# Substitutions in a nanobody designed against a uracil-DNA glycosylase-like protein

The target is a uracil-DNA glycosylase-like domain-containing protein from Alphaproteobacteria.

Target sequence: MVWLDDPALIAERSAALGEPHIAPLEIWREGLVGAGHPVPHFDPFDAGIAARLLLLLETPGPGPERTRFVSRDNPSGTARNLRRYLEAADIDRNDIVQWNCVPWIVHSPGARNRALRRAEIAEGIATLHGLLAKLPGVRVCILAGRVAAGAEALIKEARPDVSIITMPHPSPANVCTSPDVGQRIASALAAAKNVLIE

Starting nanobody (VHH), numbered sequentially along the chain: QVQLQESGGGLVQPGGSLRLSCAASGFTFSSDLMNWVRQAPEKGLEWVSAISTDSGVTWYKDSVKGRFTVSRDNAKNTLYLQMNSLKPEDAAQYYCAKLRRSKDGVRYYRGQGTQVTVSS

Folding the sequences together gives this model.
């Protein structure tokens, strides 16, 4: 099992950013970068524009100065938990795109993680309208955590055809608070899987 | 087996127009998102355009938006690319492509391509 702190894996992912399934999302992402936001890449090993499931987390965490992806393969506790839960639910990489409600890194390099401001949340959520327009195959959206749950109204308005499922955030800090948290995550992912197979 | 066959390329002057076609067989065409990609000499493949299964959403690379129109006819299993206001930088071998699902990630089927040449 390898993680996205391996230079060879980073290079392989970076080389794939121009592929047809991901390029339209990367062009959209470049618009946010041009507005001054430090936005990680979409993961080209996930489904891209072919996605049937959209998983929204909160925001990219603080991290090293290198090419970054929004990926279950990141060397973080959240990604390790998410990879485990997605595999247990039998959710195929070819069906899912993972993203954040506030898509850009809000932390200064080397800074500690902090709570998002209300204005940051509103600005981030407002960008999702453009993302949803790029994902016509999405049938179910999972909102992971309280910040992501705030996107529900926008998603219902933009895509009334999409099922919305909320779940607890998969961070180790949250999951360790109760066995119930992990069960709620597993149940939410199972419900999402059922939407894909109907 | 998946088969994709591009046609309609040719030589055109700058500002001219061409319409490419892609005949598809060996899969359920109406169930797959379809793409146009291109390759200029000594360059990598460049994604150009995509269209959803029901034509409800189209995607374009910024440099072709407003000039190119992707469309499909699911009854005829055919993908099209209408190219207007052609520029020398549009000259390339054009391919239609579909995603092939695999457990190792996303792969592509593509045809042999059709050549578009833009010369003054």
């Amino acid at each position: 099992m390898v993680w996205l702190d391996d230079p060879a894996l980073i290079a392989e992912r970076s080389a794939a950013l121009g592929e047809p399934h991901i390029a339209p999302l990367e062009i959209w992402r470049e618009g946010l970068v041009g507005a001054g936001h430090p936005v990680p890449h979409f993961d080209p090993f996930d489904a891209g524009i072919a996605a049937r499931l959209l998983l929204l987390l909160e925001t990219p965490g603080p991290g090293p100065e290198r090419t970054r992806f929004v990926s279950r393969d990141n060397p973080s506790g959240t990604a390790r938990n998410l990879r485990r839960y997605l595999e247990a639910a039998d959710i195929d990489r070819n069906d899912i795109v993972q993203w954040n409600c506030v898509p850009w890194i809000v932390h200064s390099p080397g800074a500690r993680n902090r709570a998002l401001r209300r204005a940051e949340i509103a600005e981030g959520i407002a960008t999702l309208h453009g993302l949803l327009a790029k994902l016509p195959g999405v049938r179910v959206c999972i909102l992971a955590g309280r910040v992501a749950a705030g996107a529900e109204a926008l998603i219902k308005e933009a895509r009334p055809d999409v099922s919305i499922i909320t779940m607890p955030h998969p961070s180790p800090a949250n999951v360790c608070t109760s066995p119930d948290v992990g069960q709620r995550i597993a149940s939410a992912l199972a419900a999402a899987k059922n939407v894909l197979i109907e | 087996q998946v088969q994709l066959q591009e046609s309609g390329g040719g030589l055109v002057q700058p500002g001219g127009s061409l319409r490419l076609s892609c005949a598809a067989s060996g899969f359920t065409f109406s169930s797959d998102l379809m793409n146009w990609v291109r390759q200029a000499p000594e360059k990598g493949l460049e994604w150009v355009s995509a269209i959803s299964t029901d034509s409800g959403v189209t995607w374009y690379k910024d440099s072709v938006k407003g000039r190119f129109t992707v469309s499909r006819d699911n009854a005829k299993n055919t993908l099209y690319l209408q190219m207007n206001s052609l520029k020398p930088e549009d000259a390339a071998q054009y391919y239609c492509a579909k995603l092939r699902r695999s457990k190792d990630g996303v792969r592509y089927y593509r045809g042999q391509g059709t050549q578009v040449t833009v010369s003054s």

All structures and binding effects described here are computed, and none is measured.

## 1. W59D

In the starting design, which is the first template, binder residue W59 in CDR2 lies against target P24, I49, K134 and P136. Replacing it with aspartate is predicted to weaken binding greatly, and W59 stays. The mutant has no reliably modelled binding mode. A short, charged side chain probably cannot cover the largely nonpolar surface beneath the indole ring.

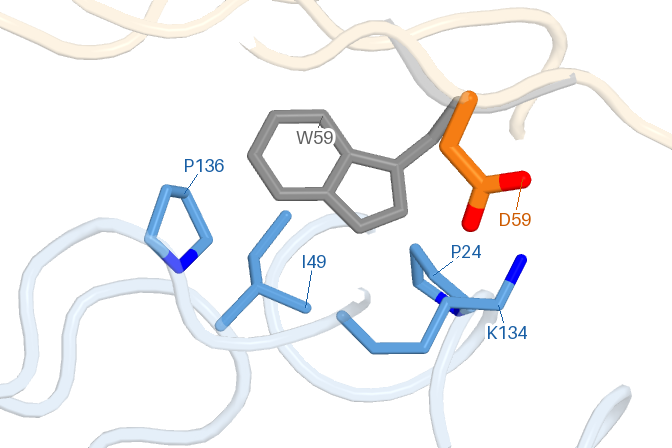
W59D laid onto the template's pose beside target P24, I49, K134 and P136, with the old side chain gray, the new one orange and target residues blue. Throughout, dashed lines are the polar contacts of just the one model drawn; a bond that most other predictions lack is treated as absent in the text.

## 2. R101Y

Binder R101 in CDR3 rests on target N94, hydrogen bonds to its backbone and forms a salt bridge with D95, while lying near the target's positively charged R52. Tyrosine here is computed to be highly unfavorable and is not kept. The resulting complex is uncertain, but a broad, rigid ring may fit poorly where a flexible chain lay.

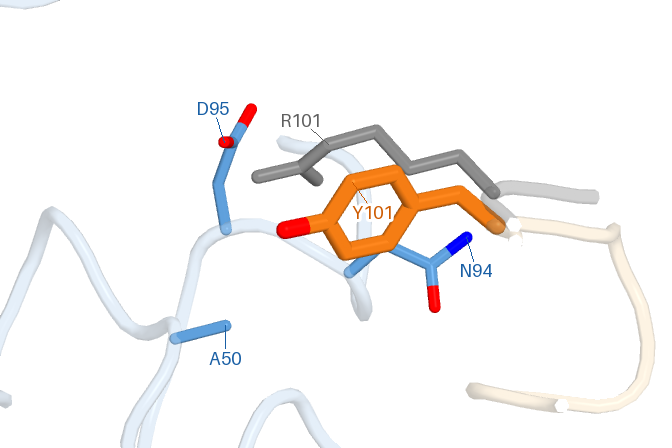
R101Y with target A50, N94 and D95.

## 3. S52R

This substitution puts arginine in place of CDR2 residue S52, which only grazes target P136. It is expected to hurt binding, so the template is unchanged. The mutant cannot be placed on the target with confidence. One possibility is that the position has too little room for a long, charged side chain.

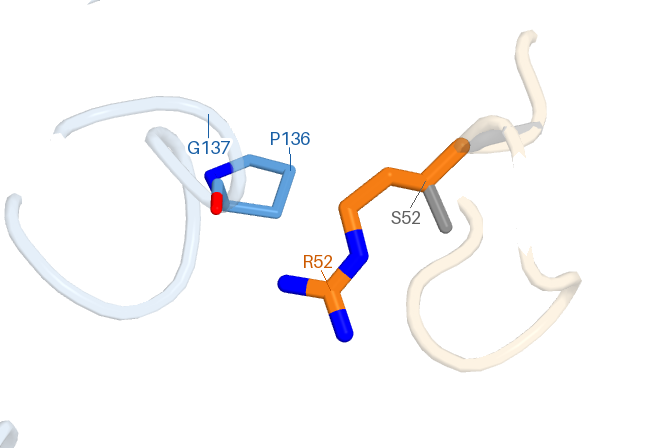
S52R superimposed on the template's pose, with target P136 and G137.

## 4. S55G

S55, also in CDR2, makes no persistent contact with the target. Glycine at this position is predicted to strengthen binding, and the mutant becomes the template. G55 does not engage the target either, so contacts do not explain the gain. Glycine can adopt backbone angles that are costly for other residues, which may help the loop settle.

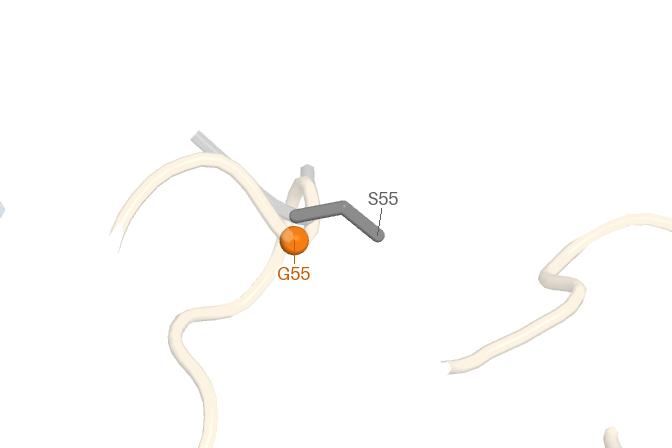
S55G, with no target residue close enough to be drawn.

## 5. S102Y

CDR3 residue S102 touches target N94 only lightly, and in the starting model its backbone hydrogen bonds to that residue. A change to tyrosine is expected to hurt binding severely, and serine is retained. No dependable arrangement of the complex emerges. The bulky ring may disturb the stretch of CDR3 that meets target N94 and D95.

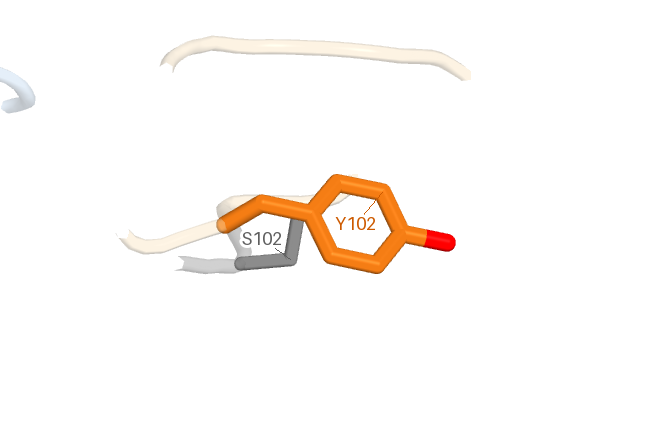
S102Y, with no target residue within drawing distance.

## 6. V106H

V106 in CDR3 sits against target H21. Its replacement by histidine is computed to be favorable, giving the new template S55G/V106H.

H106 keeps the contact with target H21 and extends to F45 and N94, forming hydrogen bonds to N94 and to the backbone of F45 and D46. Binder L33 also gains contact with target A50. Imidazole probably suits this site because it offers a flat packing surface along with nitrogens that can pair with polar groups, both of which valine lacks.

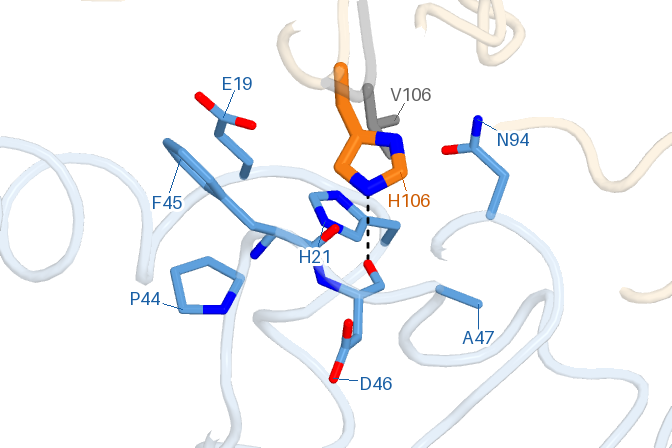
V106H among target E19, H21, P44, F45, D46, A47 and N94.

## 7. R101L

In this template, binder R101 still packs against target N94, bonds to its backbone and pairs with D95. Leucine is predicted to leave binding about the same, and arginine is carried forward. L101 preserves the packing but loses the hydrogen bond and salt bridge. This suggests that arginine's aliphatic stem supplies much of its value and that its charge is dispensable.

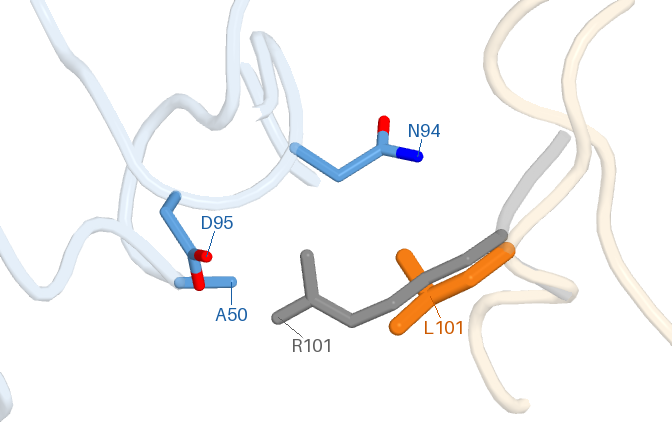
R101L beside target A50, N94 and D95.

## 8. N35Q

Binder N35 in CDR1 contacts target P20, and glutamine lengthens it by a methylene group. The substitution is computed to be strongly unfavorable and is dropped. The mutant's position on the target is uncertain. Because the amide is conserved, the likely difficulty is the added length in a confined space beside the proline.

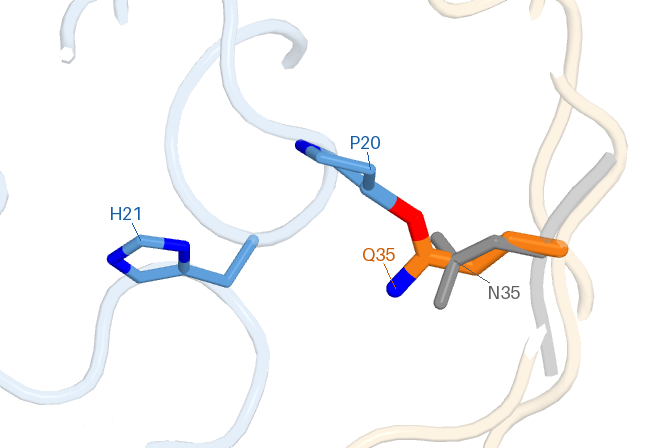
N35Q with target P20 and H21.

## 9. W59R

Arginine replaces the CDR2 tryptophan that spans target P24, I49, K134 and P136. This is expected to hurt binding greatly, and the template keeps W59. No binding geometry can be assigned with confidence. Since a long cation fares poorly, as does a short anion, the patch probably calls for a broad hydrophobic face.

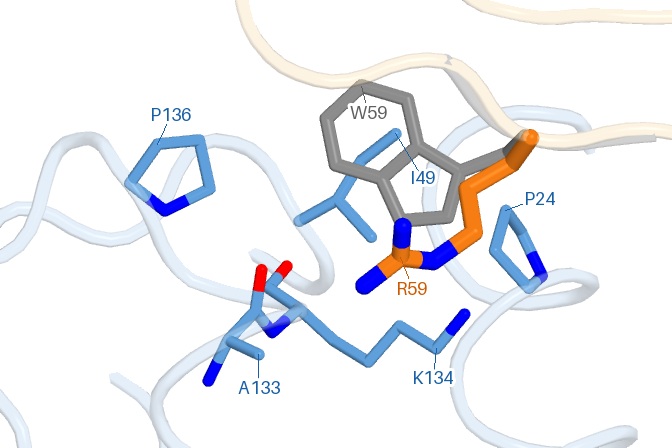
W59R overlaid on the template's pose, with target P24, I49, A133, K134 and P136.

## 10. G55F

Binder G55 has no lasting contact with the target. Introducing phenylalanine is predicted to weaken binding markedly, so glycine remains. F55 finds no steady partner, and binder L33 loses its contact with target A50. Glycine's advantage over both serine and phenylalanine is consistent with an indirect effect through the shape of CDR2.

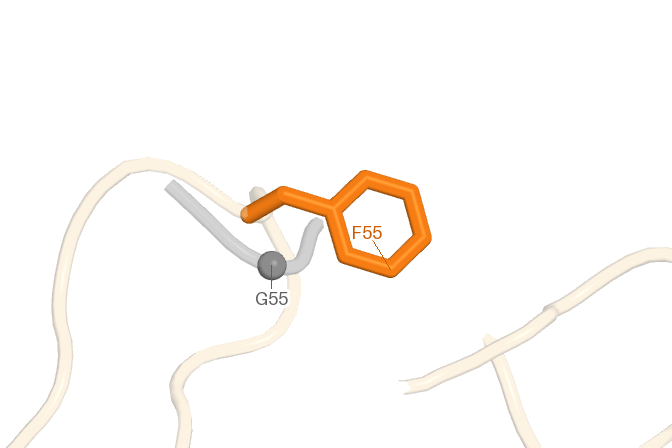
G55F, with no target residue near enough to show.

## 11. R101N

Asparagine takes the place of binder R101, the partner of target N94 and D95. The change is computed to be very unfavorable and is not adopted. Its contacts cannot be read reliably from the model. Asparagine is close in size to the tolerated leucine but is polar, which supports the idea that aliphatic packing matters here.

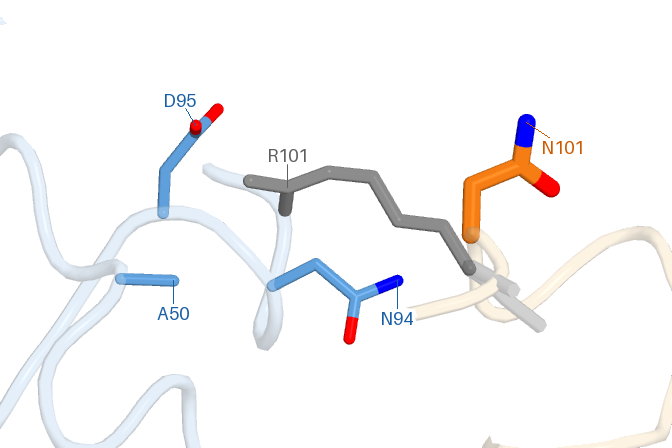
R101N near target A50, N94 and D95.

## 12. R101T

The same arginine, with its packing and hydrogen bond at target N94 and its salt bridge to D95, is changed to threonine. This mutant is expected to hurt binding, leaving the template as it is. T101 merely brushes N94 and makes neither polar interaction. It appears too short to provide the packing that arginine and leucine share.

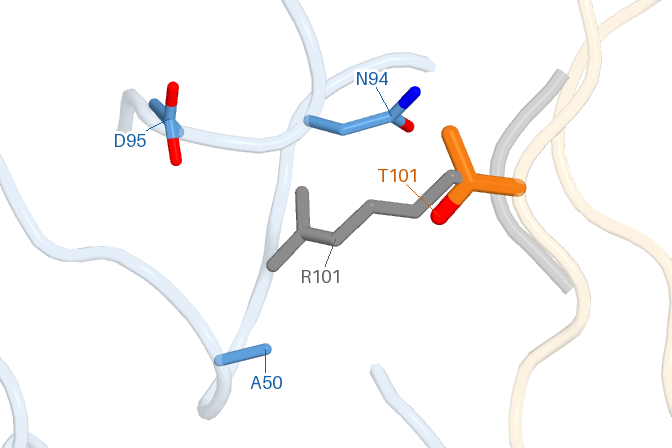
R101T alongside target A50, N94 and D95.

## 13. L99M

L99 in CDR3 touches target H21 in the starting design but has no consistent contact in the current template. Methionine is predicted to strengthen binding, and the template becomes S55G/L99M/V106H. M99 packs against target H21, although binder H106 loses its packing with target N94. The longer, unbranched chain probably reaches the target histidine more easily than leucine does.

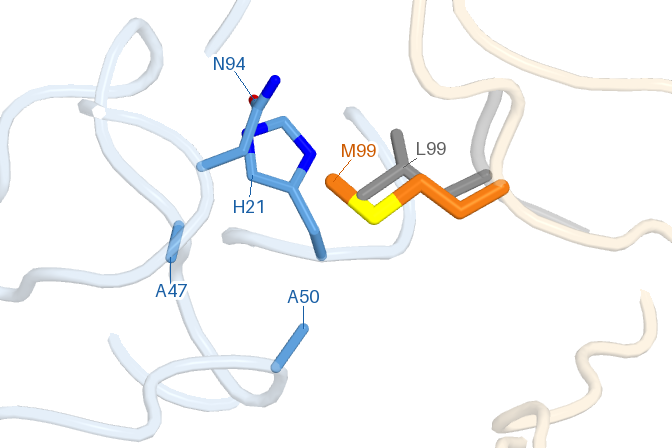
L99M with target H21, A47, A50 and N94.

## 14. R107S

Binder R107 in CDR3 hydrogen bonds to target H21 and to the backbone of P44. Shortening it to serine is expected to help binding, and the substitution joins the template.

S107 has no stable contact with the target, but neighboring H106 regains its packing against target N94. A smaller residue may let CDR3 seat H106 better. Arginine's hydrogen bonds may also repay little of the cost of immobilizing and desolvating its long side chain.

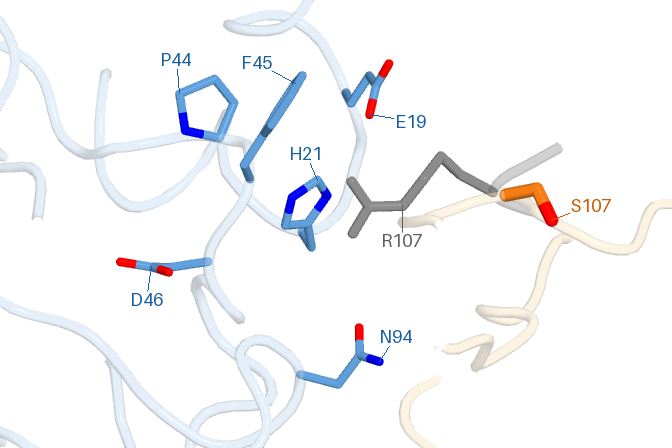
R107S with target E19, H21, P44, F45, D46 and N94.

## 15. Y108F

Y108 in CDR3 lies on target P20 and hydrogen bonds to both the backbone and the side chain of H21. Removing its hydroxyl group is computed to be unfavorable, so tyrosine stays. F108 still covers P20, but the bonds to H21 disappear, as does a bond from binder W59 to the backbone of target K134. The hydroxyl likely helps anchor the binder to the target loop carrying H21.

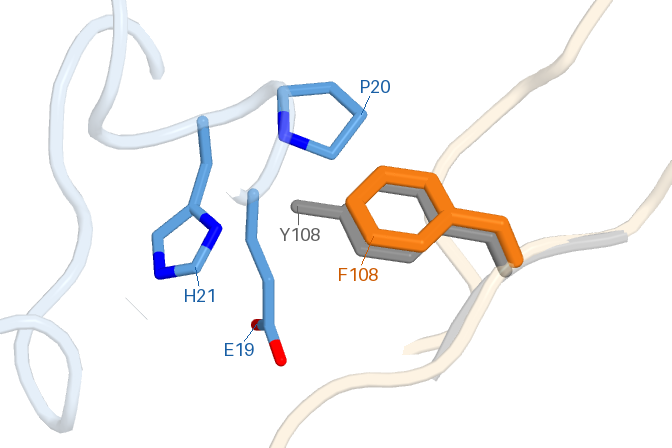
Y108F beside target E19, P20 and H21.

## 16. H106Y

Binder H106 contacts target H21, F45, D46 and N94, with hydrogen bonds to N94 and the backbone of F45 and D46. Exchanging it for tyrosine is predicted to weaken binding, and histidine is kept.

Y106 lies against target H21, D46, A47 and N94 and bonds to the N94 backbone. It loses the F45 contact and the original hydrogen bonds. The advantage of histidine over both tyrosine and valine probably comes from where its compact ring places polar atoms.

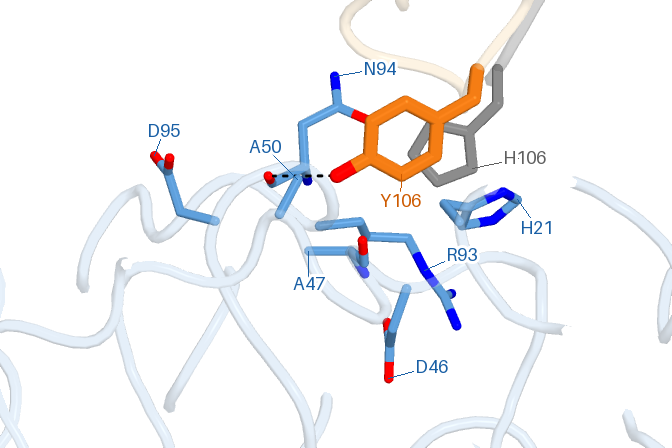
H106Y among target H21, D46, A47, A50, R93, N94 and D95.

## 17. N35D

Binder N35, which rests against target P20, is replaced by the similarly shaped but negatively charged aspartate. The substitution is expected to hurt binding and is left out. D35 still touches P20, so the contacts alone do not account for the result. Partly burying a carboxylate against a proline ring, which offers no countercharge, is a plausible cost.

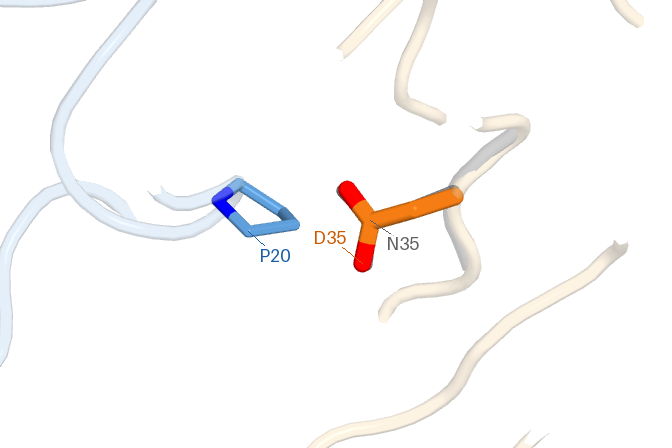
N35D next to target P20.

## 18. S52G

Glycine removes the side chain of binder S52, which makes only marginal contact with target P136. This is computed to be highly unfavorable, and serine is retained. G52 has no sustained target contact, but losing so slight a touch hardly explains the size of the effect. With arginine also disfavored, serine may be supporting the conformation of CDR2 in a space that suits a small side chain.

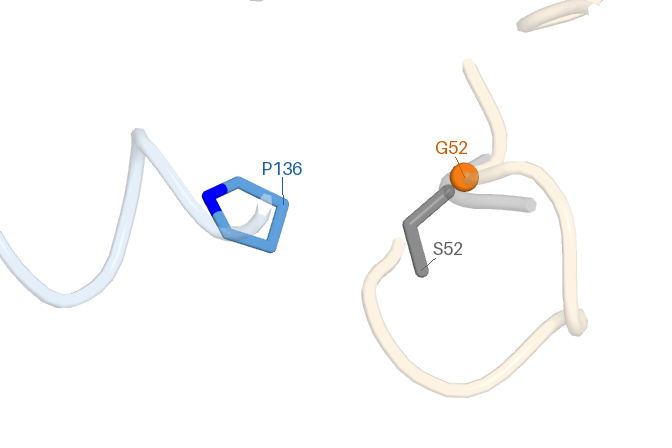
S52G with target P136.

## Final design and target preferences

The best design in the series is S55G/L99M/V106H/R107S. It is predicted to bind far better than the starting design, and its interface is modelled with confidence.

Final sequence: QVQLQESGGGLVQPGGSLRLSCAASGFTFSSDLMNWVRQAPEKGLEWVSAISTDGGVTWYKDSVKGRFTVSRDNAKNTLYLQMNSLKPEDAAQYYCAKMRRSKDGHSYYRGQGTQVTVSS

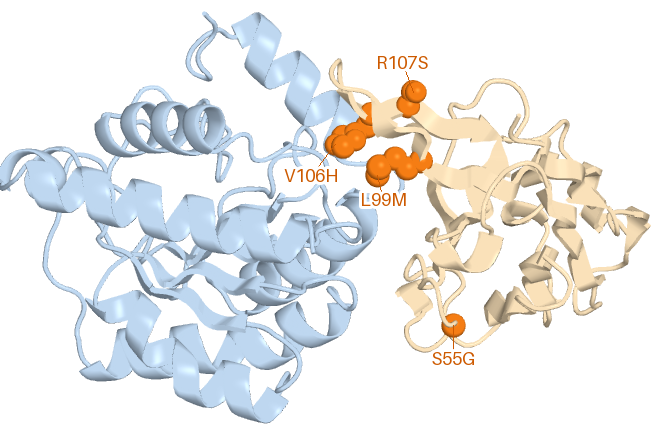
The whole final complex, with the target pale blue, the binder pale orange and the side chains that differ from the start as orange spheres.

The predictions favor a binder that covers the target's nonpolar surface with large hydrophobic side chains. Binder W59 spans target P24, I49, K134 and P136, and replacements of either charge are strongly disfavored. Binder W47 lies on target P20, A23, P24 and I27, binder L33 on I49 and A50, and binder V57 on P136, although no mutant tests these positions.

Around target P20 and H21, the favored binder residues are a short, neutral amide at 35, a flexible methionine at 99 and a tyrosine with its hydroxyl at 108. Histidine at 106 links target H21 to F45, D46 and N94, combining packing with hydrogen bonds. Position 101 appears to need enough aliphatic length to lie against target N94, which arginine and leucine both provide.

Among binder positions with little direct contact, the predictions favor glycine at 55 and serine at 52, 102 and 107. They argue against aromatic bulk at 55, 101 or 102, short polar residues at 101, extra length or negative charge at 35, and either arginine or glycine at 52.